The target is Peptidase M15A.

Target sequence: MIQTKNFNPNTDKKLLCTCGHAECDKRSVNQETLDAIQRVRNDYGRPMNITSGGRCSNHPNEVHKSKPGDHQKCFAVDVAYKTTLERNKLMVLAGRHGATRVAFGKSFVHMAWTPTSDKSVPTWEY

Starting nanobody, numbered sequentially along the chain: ELQLVESGGGLVQAGGSLTVSCAASGFTFRKFLIGWSRQAPGKERELVAMINSGGRAAYADTVEGRFTISRDNAKNTLYLQMNSLKPEDTAMYYCVAFSLRALYRLDDNSQYWGQGTQVTVSG

Predicted structure:
């Protein structure tokens, strides 16, 4: 996998599954997603704190799911935020750069590039 | 001037459904990130859902899969369809708009709020 200017799966362990399960395959975000988050980073203009990337099927947040989620498919990251403005900017920039799903919690934004056949779902405009 | 007016709140049984609406005037979706926020008594406001001008939505993890945000361009109205309601969804629900200019500049936190509509989930 080719690292980007700001994201290197060999040194940033949170791009990989960190569950610690004995059968964990330590899967990373895929190259398409790595390149996409670099484009978000370029416009965001500040460090992006990745708190989760790839997740194996044994990950605690995945074991209850009947279908693999965006992280298990290696199309997603969670990015920490501290303020409303940071959250909103991360969400808008993810959409601008082609994220197909965006979600958020109290301290993170989930952004995913999982392929979709629904061509009626437009990207963000400005 | 931008004006946001919510309606459709009420009392609903746990597991039930409710739709709240927001009528917007003086508003251009292209210039604003628009959505729903809520505030329970004694708690901080929390963003629930956002929708862009092209209809792409983002949801809080606490409501994803249960709530659907949508808009009707002909009526200039924003909706939040809430399914599988839980007592913890009890809150005042506000229509909210954030200036895209302020978001990209990070120098102004311009935001506009409606009056709110109360949703109470009994249980």
């Amino acid at each position: 996998m080719i690292q980007t200017k700001n994201f290197n799966p060999n040194t940033d362990k949170k791009l990989l599954c960190t569950c610690g399960h004995a059968e964990c395959d330590k899967r990373s975000v895929n190259q398409e997603t790595l390149d996409a988050i670099q484009r978000v980073r370029n416009d965001y203009g500040r460090p992006m704190n990745i708190t989760s990337g790839g997740r194996c099927s044994n990950h605690p947040n995945e074991v209850h799911k009947s279908k693999p989620g965006d992280h298990q498919k290696c199309f997603a990251v969670d990015v920490a935020y501290k303020t409303t403005l940071e959250r909103n900017k991360l969400m808008v920039l993810a959409g601008r750069h082609g994220a197909t799903r965006v979600a958020f919690g109290k301290s993170f934004v989930h952004m995913a590039w999982t392929p979709t056949s629904d061509k009626s779902v437009p990207t963000w405009e400005y | 001037e931008l004006q946001l007016v919510e309606s459709g709140g009420g009392l609903v049984q746990a597991g039930g459904s409710l739709t709240v609406s927001c009528a917007a005037s003086g508003f251009t979706f292209r210039k604003f990130l628009i959505g729903w926020s809520r505030q329970a008594p004694g708690k901080e406001r929390e963003l629930v859902a956002m929708i862009n001008s092209g209809g792409r939505a983002a949801y809080a993890d606490t409501v994803e899969g249960r709530f659907t945000i949508s808009r009707d361009n002909a009526k200039n109205t924003l909706y939040l369809q809430m399914n599988s309601l839980k007592p913890e969804d009890t809150a005042m629900y506000y229509c909210v708009a954030f200036s895209l200019r302020a978001l990209y500049r990070l120098d102004d936190n311009s935001q506009y709020w409606g009056q709110g509509t109360q949703v109470t989930v009994s249980g």

All structures and outcomes here are computational predictions, and none has been confirmed by experiment.

## Step 1: Gly54Asn/Arg56Leu

In the binder's CDR2, Gly54 has no consistent partner, while Arg56 rests against target Thr100 and hydrogen-bonds to the backbone of Ala99 and Thr100. The paired substitutions are predicted to improve binding, and this variant becomes the reference, the best design so far. Asn54 remains unengaged and Leu56 only grazes the target, so the contacts leave the gain unexplained.

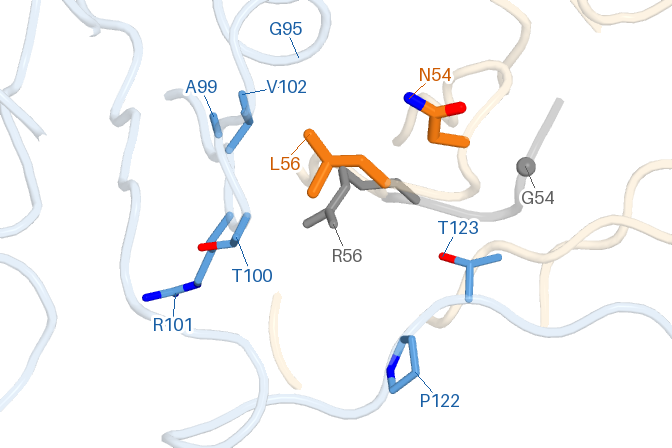
Gly54Asn/Arg56Leu near target Gly95 and Ala99 to Val102, with old side chains gray, new ones orange and target residues blue. Each close-up shows one of several predicted models, with close polar atoms joined by dashes; the text counts only contacts that most of the models share.

## Step 2: Leu103Arg

Leu103, in the binder's CDR3, lies against Leu85 and Asn88 of a target helix. Arginine here is predicted to impair binding severely, and the reference stands. No reliable pose emerges, but a long, charged side chain probably suits this partly nonpolar patch poorly.

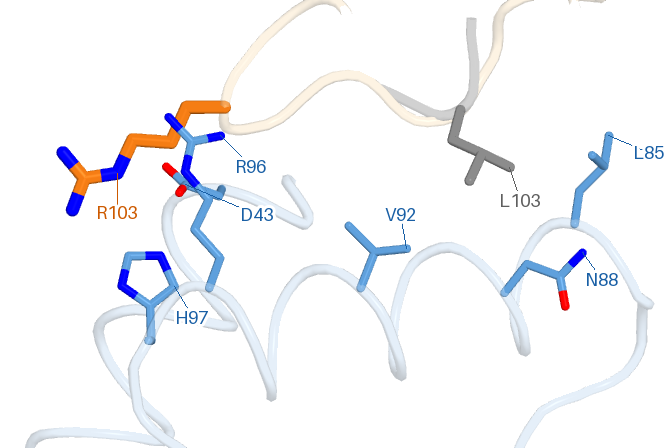
Leu103Arg overlaid on the reference pose, near target Leu85, Asn88 and Val92.

## Step 3: Leu103Gln

An uncharged amide now replaces the same leucine beside target Leu85 and Asn88. The variant is predicted to bind worse and is dropped. Gln103 finds no lasting partner, and binder Tyr104 and Leu106 lose helix contacts, suggesting that leucine's hydrophobic packing helps seat the loop.

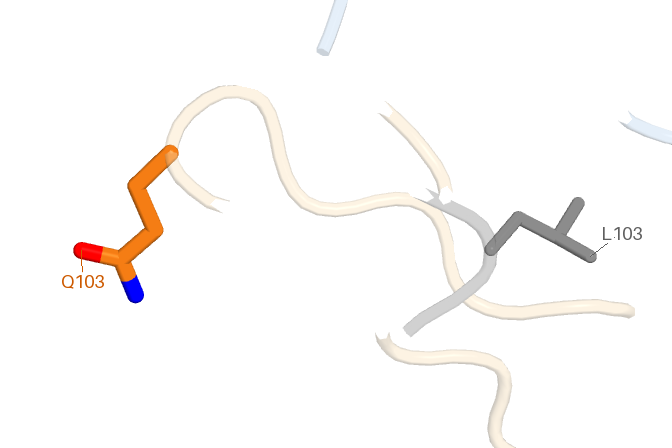
Leu103Gln, with the reference binder overlaid on the new pose.

## Step 4: Tyr104Thr/Asp108Val

In CDR3, Tyr104 lies along target Lys89, Val92, Leu93 and Arg96, hydrogen-bonding to Arg96 and, through its backbone, to Lys89. Binder Asp108 only brushes target Leu85. Together the substitutions are predicted to weaken binding, so neither is kept. Neither new residue holds a contact, and binder Leu106 leaves target Leu85, although binder Leu103 gains target Val92. Threonine may be too short to reach the helix, but the two effects cannot be separated.

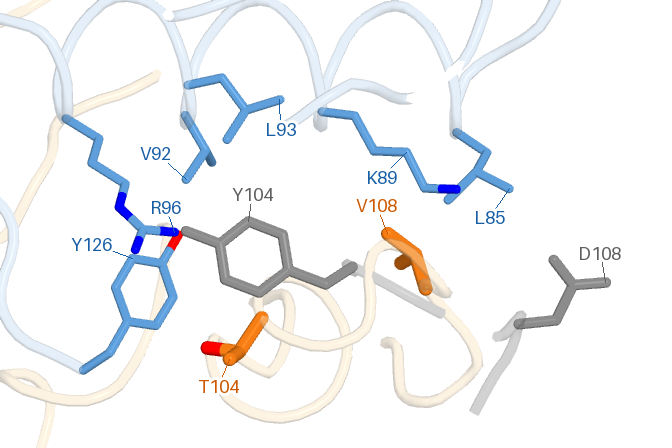
Tyr104Thr/Asp108Val beside target Leu85, Lys89, Val92, Leu93 and Arg96.

## Step 5: Ala58Ser/Leu103Thr

Ala58 in CDR2 sits against target Val102 and Phe104, while binder Leu103 meets target Leu85 and Asn88. With both replaced, the nanobody is predicted to bind far worse, and the reference holds. The pose is uncertain. Either new hydroxyl could be costly to bury against nonpolar atoms.

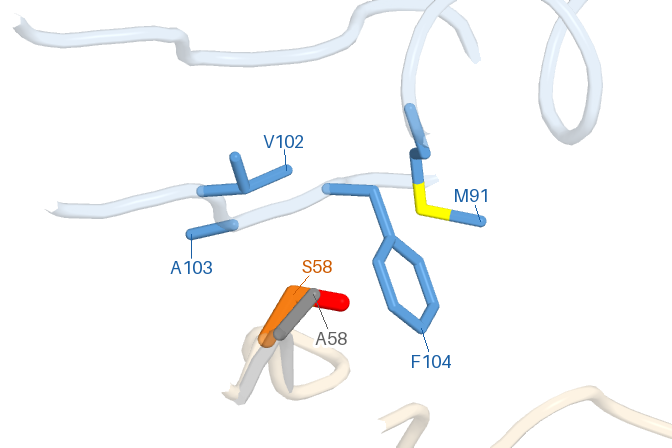
Ala58Ser overlaid on the reference pose, near target Met91, Val102 and Phe104.

## Step 6: Leu56Ile

Leu56 in CDR2 lightly touches target Gly95 and Ala99 through Val102. Its isomer isoleucine is predicted to impair binding, so leucine stays. Isoleucine branches closer to the backbone, but without a dependable pose the cause remains unclear.

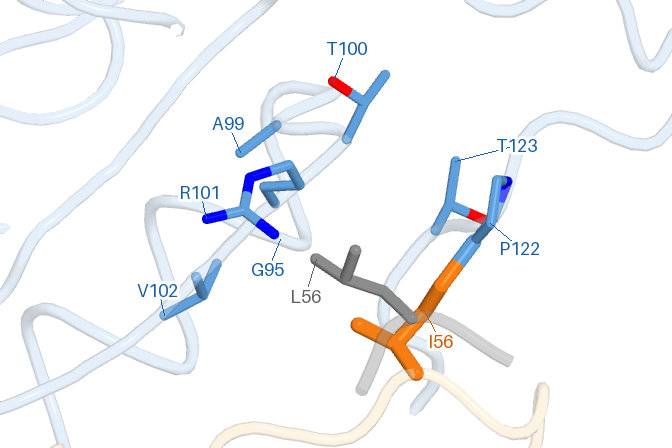
Leu56Ile near target Gly95 and Ala99 to Val102.

## Step 7: Ala58Leu

This substitution enlarges the CDR2 side chain that meets Val102 and Phe104 on a target strand. It is predicted to weaken binding greatly and is discarded. The binder cannot be placed reliably. Since leucine is also nonpolar, crowding is the likely problem.

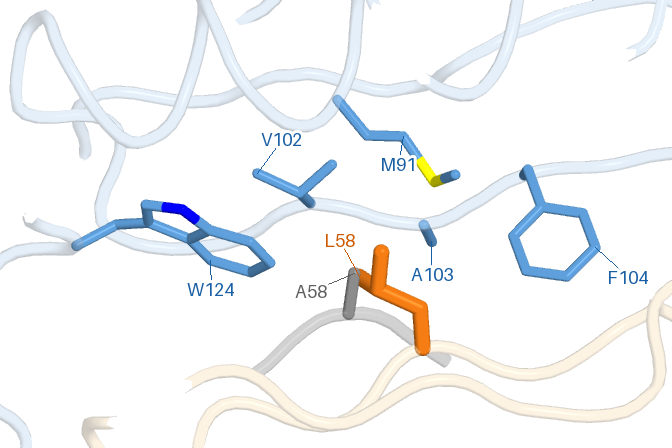
Ala58Leu beside target Met91, Val102 and Phe104.

## Step 8: Asn52Leu

Asn52 in CDR2 makes only glancing contact with target Gly95. Leucine is predicted to strengthen binding substantially, giving a new reference. Leu52 nestles against target Met91 and Val102. Nearby, binder Asn54 now touches target Gly95 and hydrogen-bonds to its backbone, while binder Leu56 settles onto target Arg101. Covering a hydrophobic patch probably supplies the gain and steadies the loop.

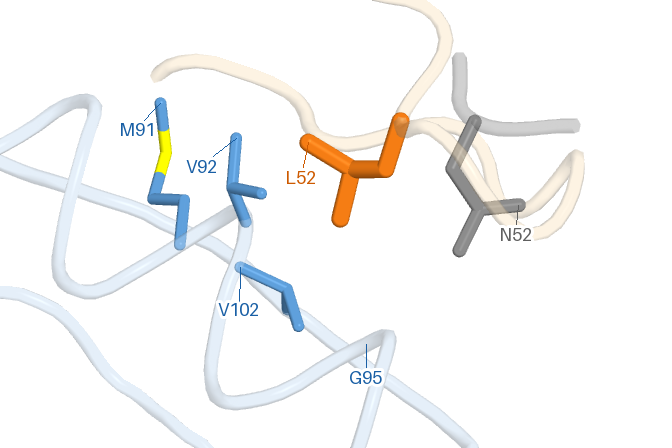
Asn52Leu among target Met91, Val92, Gly95 and Val102.

## Step 9: Ala57Phe

Ala57 in CDR2 just skims target Val102. Phenylalanine leaves predicted binding essentially unchanged and is not adopted. It too only skims Val102, so the ring apparently finds little to cover. Binder Leu33 gains contact with target Asn88, while binder Asn54 and Leu56 lose the contacts acquired in step 8.

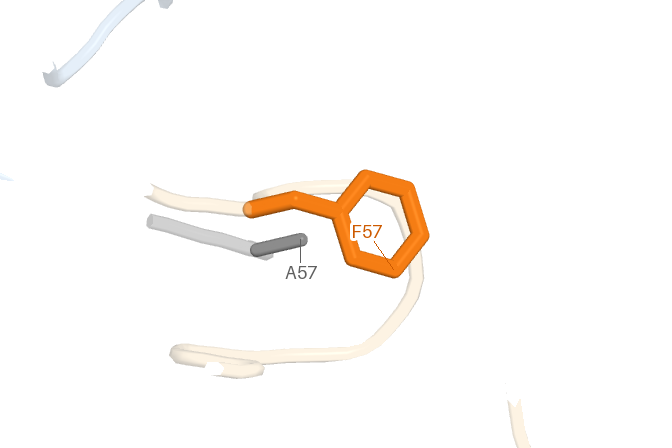
Ala57Phe in the binder's CDR2.

## Step 10: Leu56Ile/Ala58Gly

Binder Leu56 now rests on target Thr100, Arg101 and Val102, and binder Ala58 on target Val102 and Phe104. The double variant is predicted to bind about as well as the reference, which stays. Ile56 keeps only Thr100, and Gly58 makes faint contacts. Binder Ser53 and Tyr59 gain hydrogen bonds to the target backbone at Arg96 and Val102, respectively. These may offset the lost packing, and could explain why isoleucine is tolerated here, unlike in step 6.

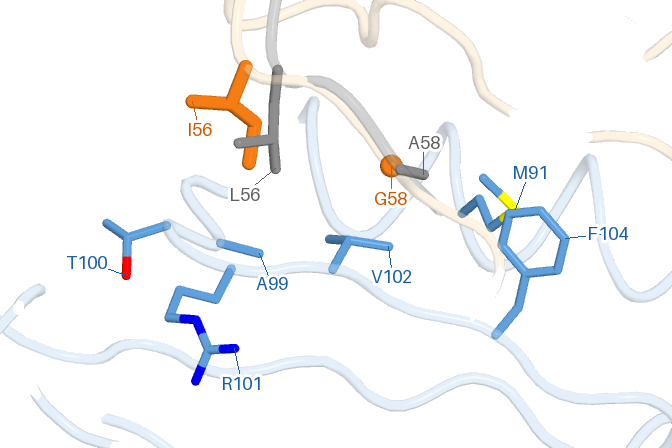
Leu56Ile/Ala58Gly beside target Thr100, Arg101, Val102 and Phe104.

## Step 11: Leu33Met

Leu33 in CDR1 leans on target Val92. Methionine makes no appreciable difference to predicted binding, so leucine remains. Met33 keeps that contact, and binder Phe98 picks up target Asn88. Either hydrophobic side chain seems adequate.

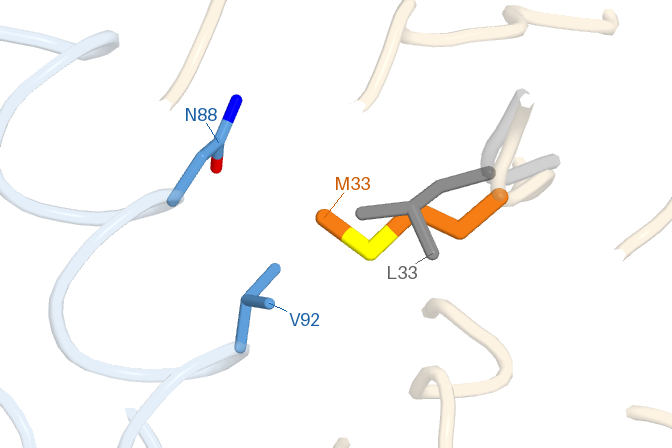
Leu33Met near target Asn88 and Val92.

## Step 12: Leu56Ser

A small polar residue replaces the CDR2 leucine lying across target Thr100 to Val102. Predicted binding holds level, and the reference is retained. Ser56 touches target Thr100 and hydrogen-bonds to the backbone of Ala99, while binder Tyr59 gains a backbone bond with target Val102. These bonds plausibly compensate for packing lost here and at binder Leu103.

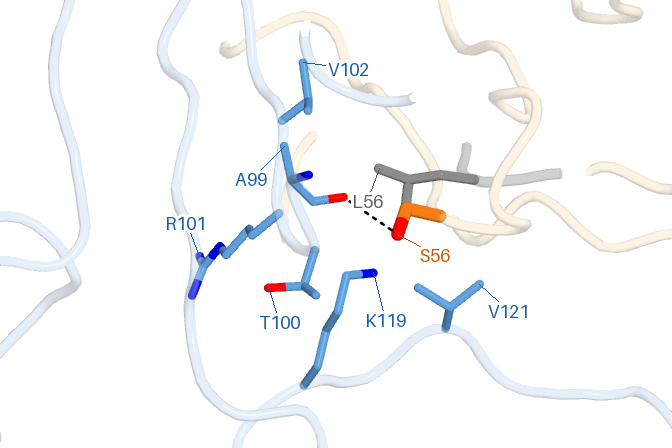
Leu56Ser alongside target Ala99 to Val102.

## Step 13: Leu52His/Asn54Asp

In CDR2, Leu52 covers target Met91 and Val102, and Asn54 bonds to the backbone of target Gly95. Changing both is predicted to impair binding, and the pair is set aside. The pose shifts, bringing His52 to target Val92 and Asp54 to target Trp124. Losing the hydrophobic fit, the hydrogen bond or both may outweigh new contacts made by CDR3.

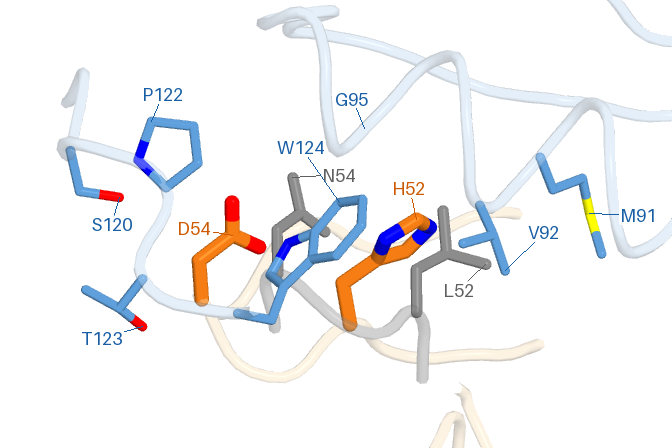
Leu52His/Asn54Asp near target Met91, Val92, Gly95 and Trp124.

## Step 14: Ala58Lys

Lysine replaces the CDR2 alanine facing target Val102 and Phe104. This variant is predicted to bind much worse, so alanine stays. No trustworthy pose results. As with leucine, limited room is a likely cause, perhaps compounded by burying a charge.

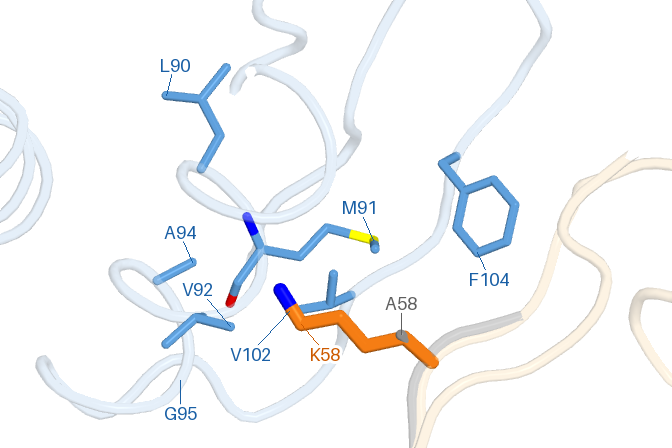
Ala58Lys overlaid on the reference pose, near target Met91, Val102 and Phe104.

## Step 15: Tyr104Leu

Tyr104 in CDR3 currently touches target Leu93 and retains its hydrogen bonds with Lys89 and Arg96. Leucine is predicted to improve binding and enters the reference. Leu104 gives up those bonds but fits against target Val92 and Leu93. Binder Asp107 gains a salt bridge to target Lys89, and binder Asn109 a hydrogen bond to target Thr84, while binder Leu103 and Leu106 lose contacts. The benefit may come from CDR3 resettling along the helix.

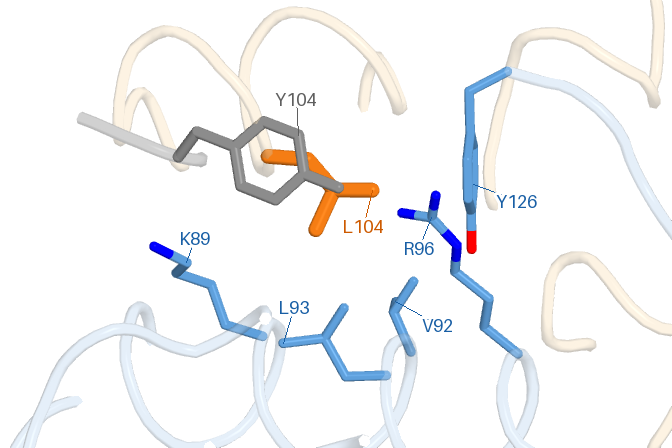
Tyr104Leu beside target Lys89, Val92, Leu93 and Arg96.

## The resulting design

The best variant overall carries Asn52Leu/Gly54Asn/Arg56Leu/Tyr104Leu. It is predicted to bind far better than the starting nanobody, with a confidently modelled interface.

Final sequence: ELQLVESGGGLVQAGGSLTVSCAASGFTFRKFLIGWSRQAPGKERELVAMILSNGLAAYADTVEGRFTISRDNAKNTLYLQMNSLKPEDTAMYYCVAFSLRALLRLDDNSQYWGQGTQVTVSG

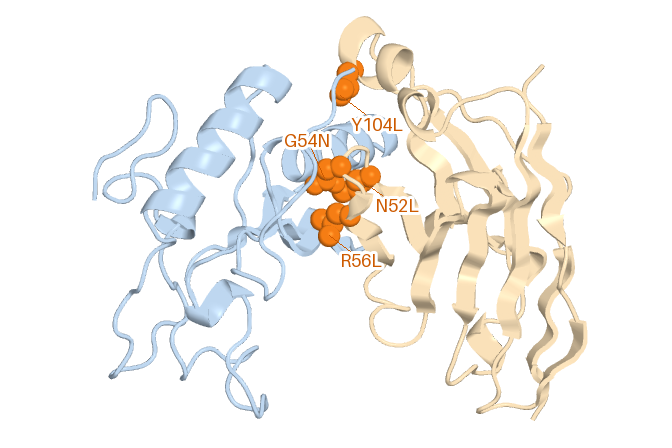
The final complex, with the target pale blue, the binder pale orange and substituted side chains as orange spheres.

## What this target wants

The predictions favor hydrophobic side chains at three binder positions: Leu52 against target Met91 and Val102, Leu103 against target Asn88 and Lys89, and Leu104 against target Val92 and Leu93. They also favor a tiny residue at binder position 58, beside the target strand.

Polar contacts complete the modelled interface. Binder Tyr59 and Asp61 form backbone hydrogen bonds with target Phe104, binder Glu64 makes a salt bridge with target Arg101, and binder Asp107 pairs with target Arg46 and Lys89. None of these binder positions is varied here.

Binder positions 33 and 57 tolerate the substitutions tried, and 56 accepts leucine or serine. The predictions disfavor bulk at 58 and polar or charged residues at 103. Histidine at 52 and threonine at 104 also look unfavorable, though each is seen only alongside a second substitution.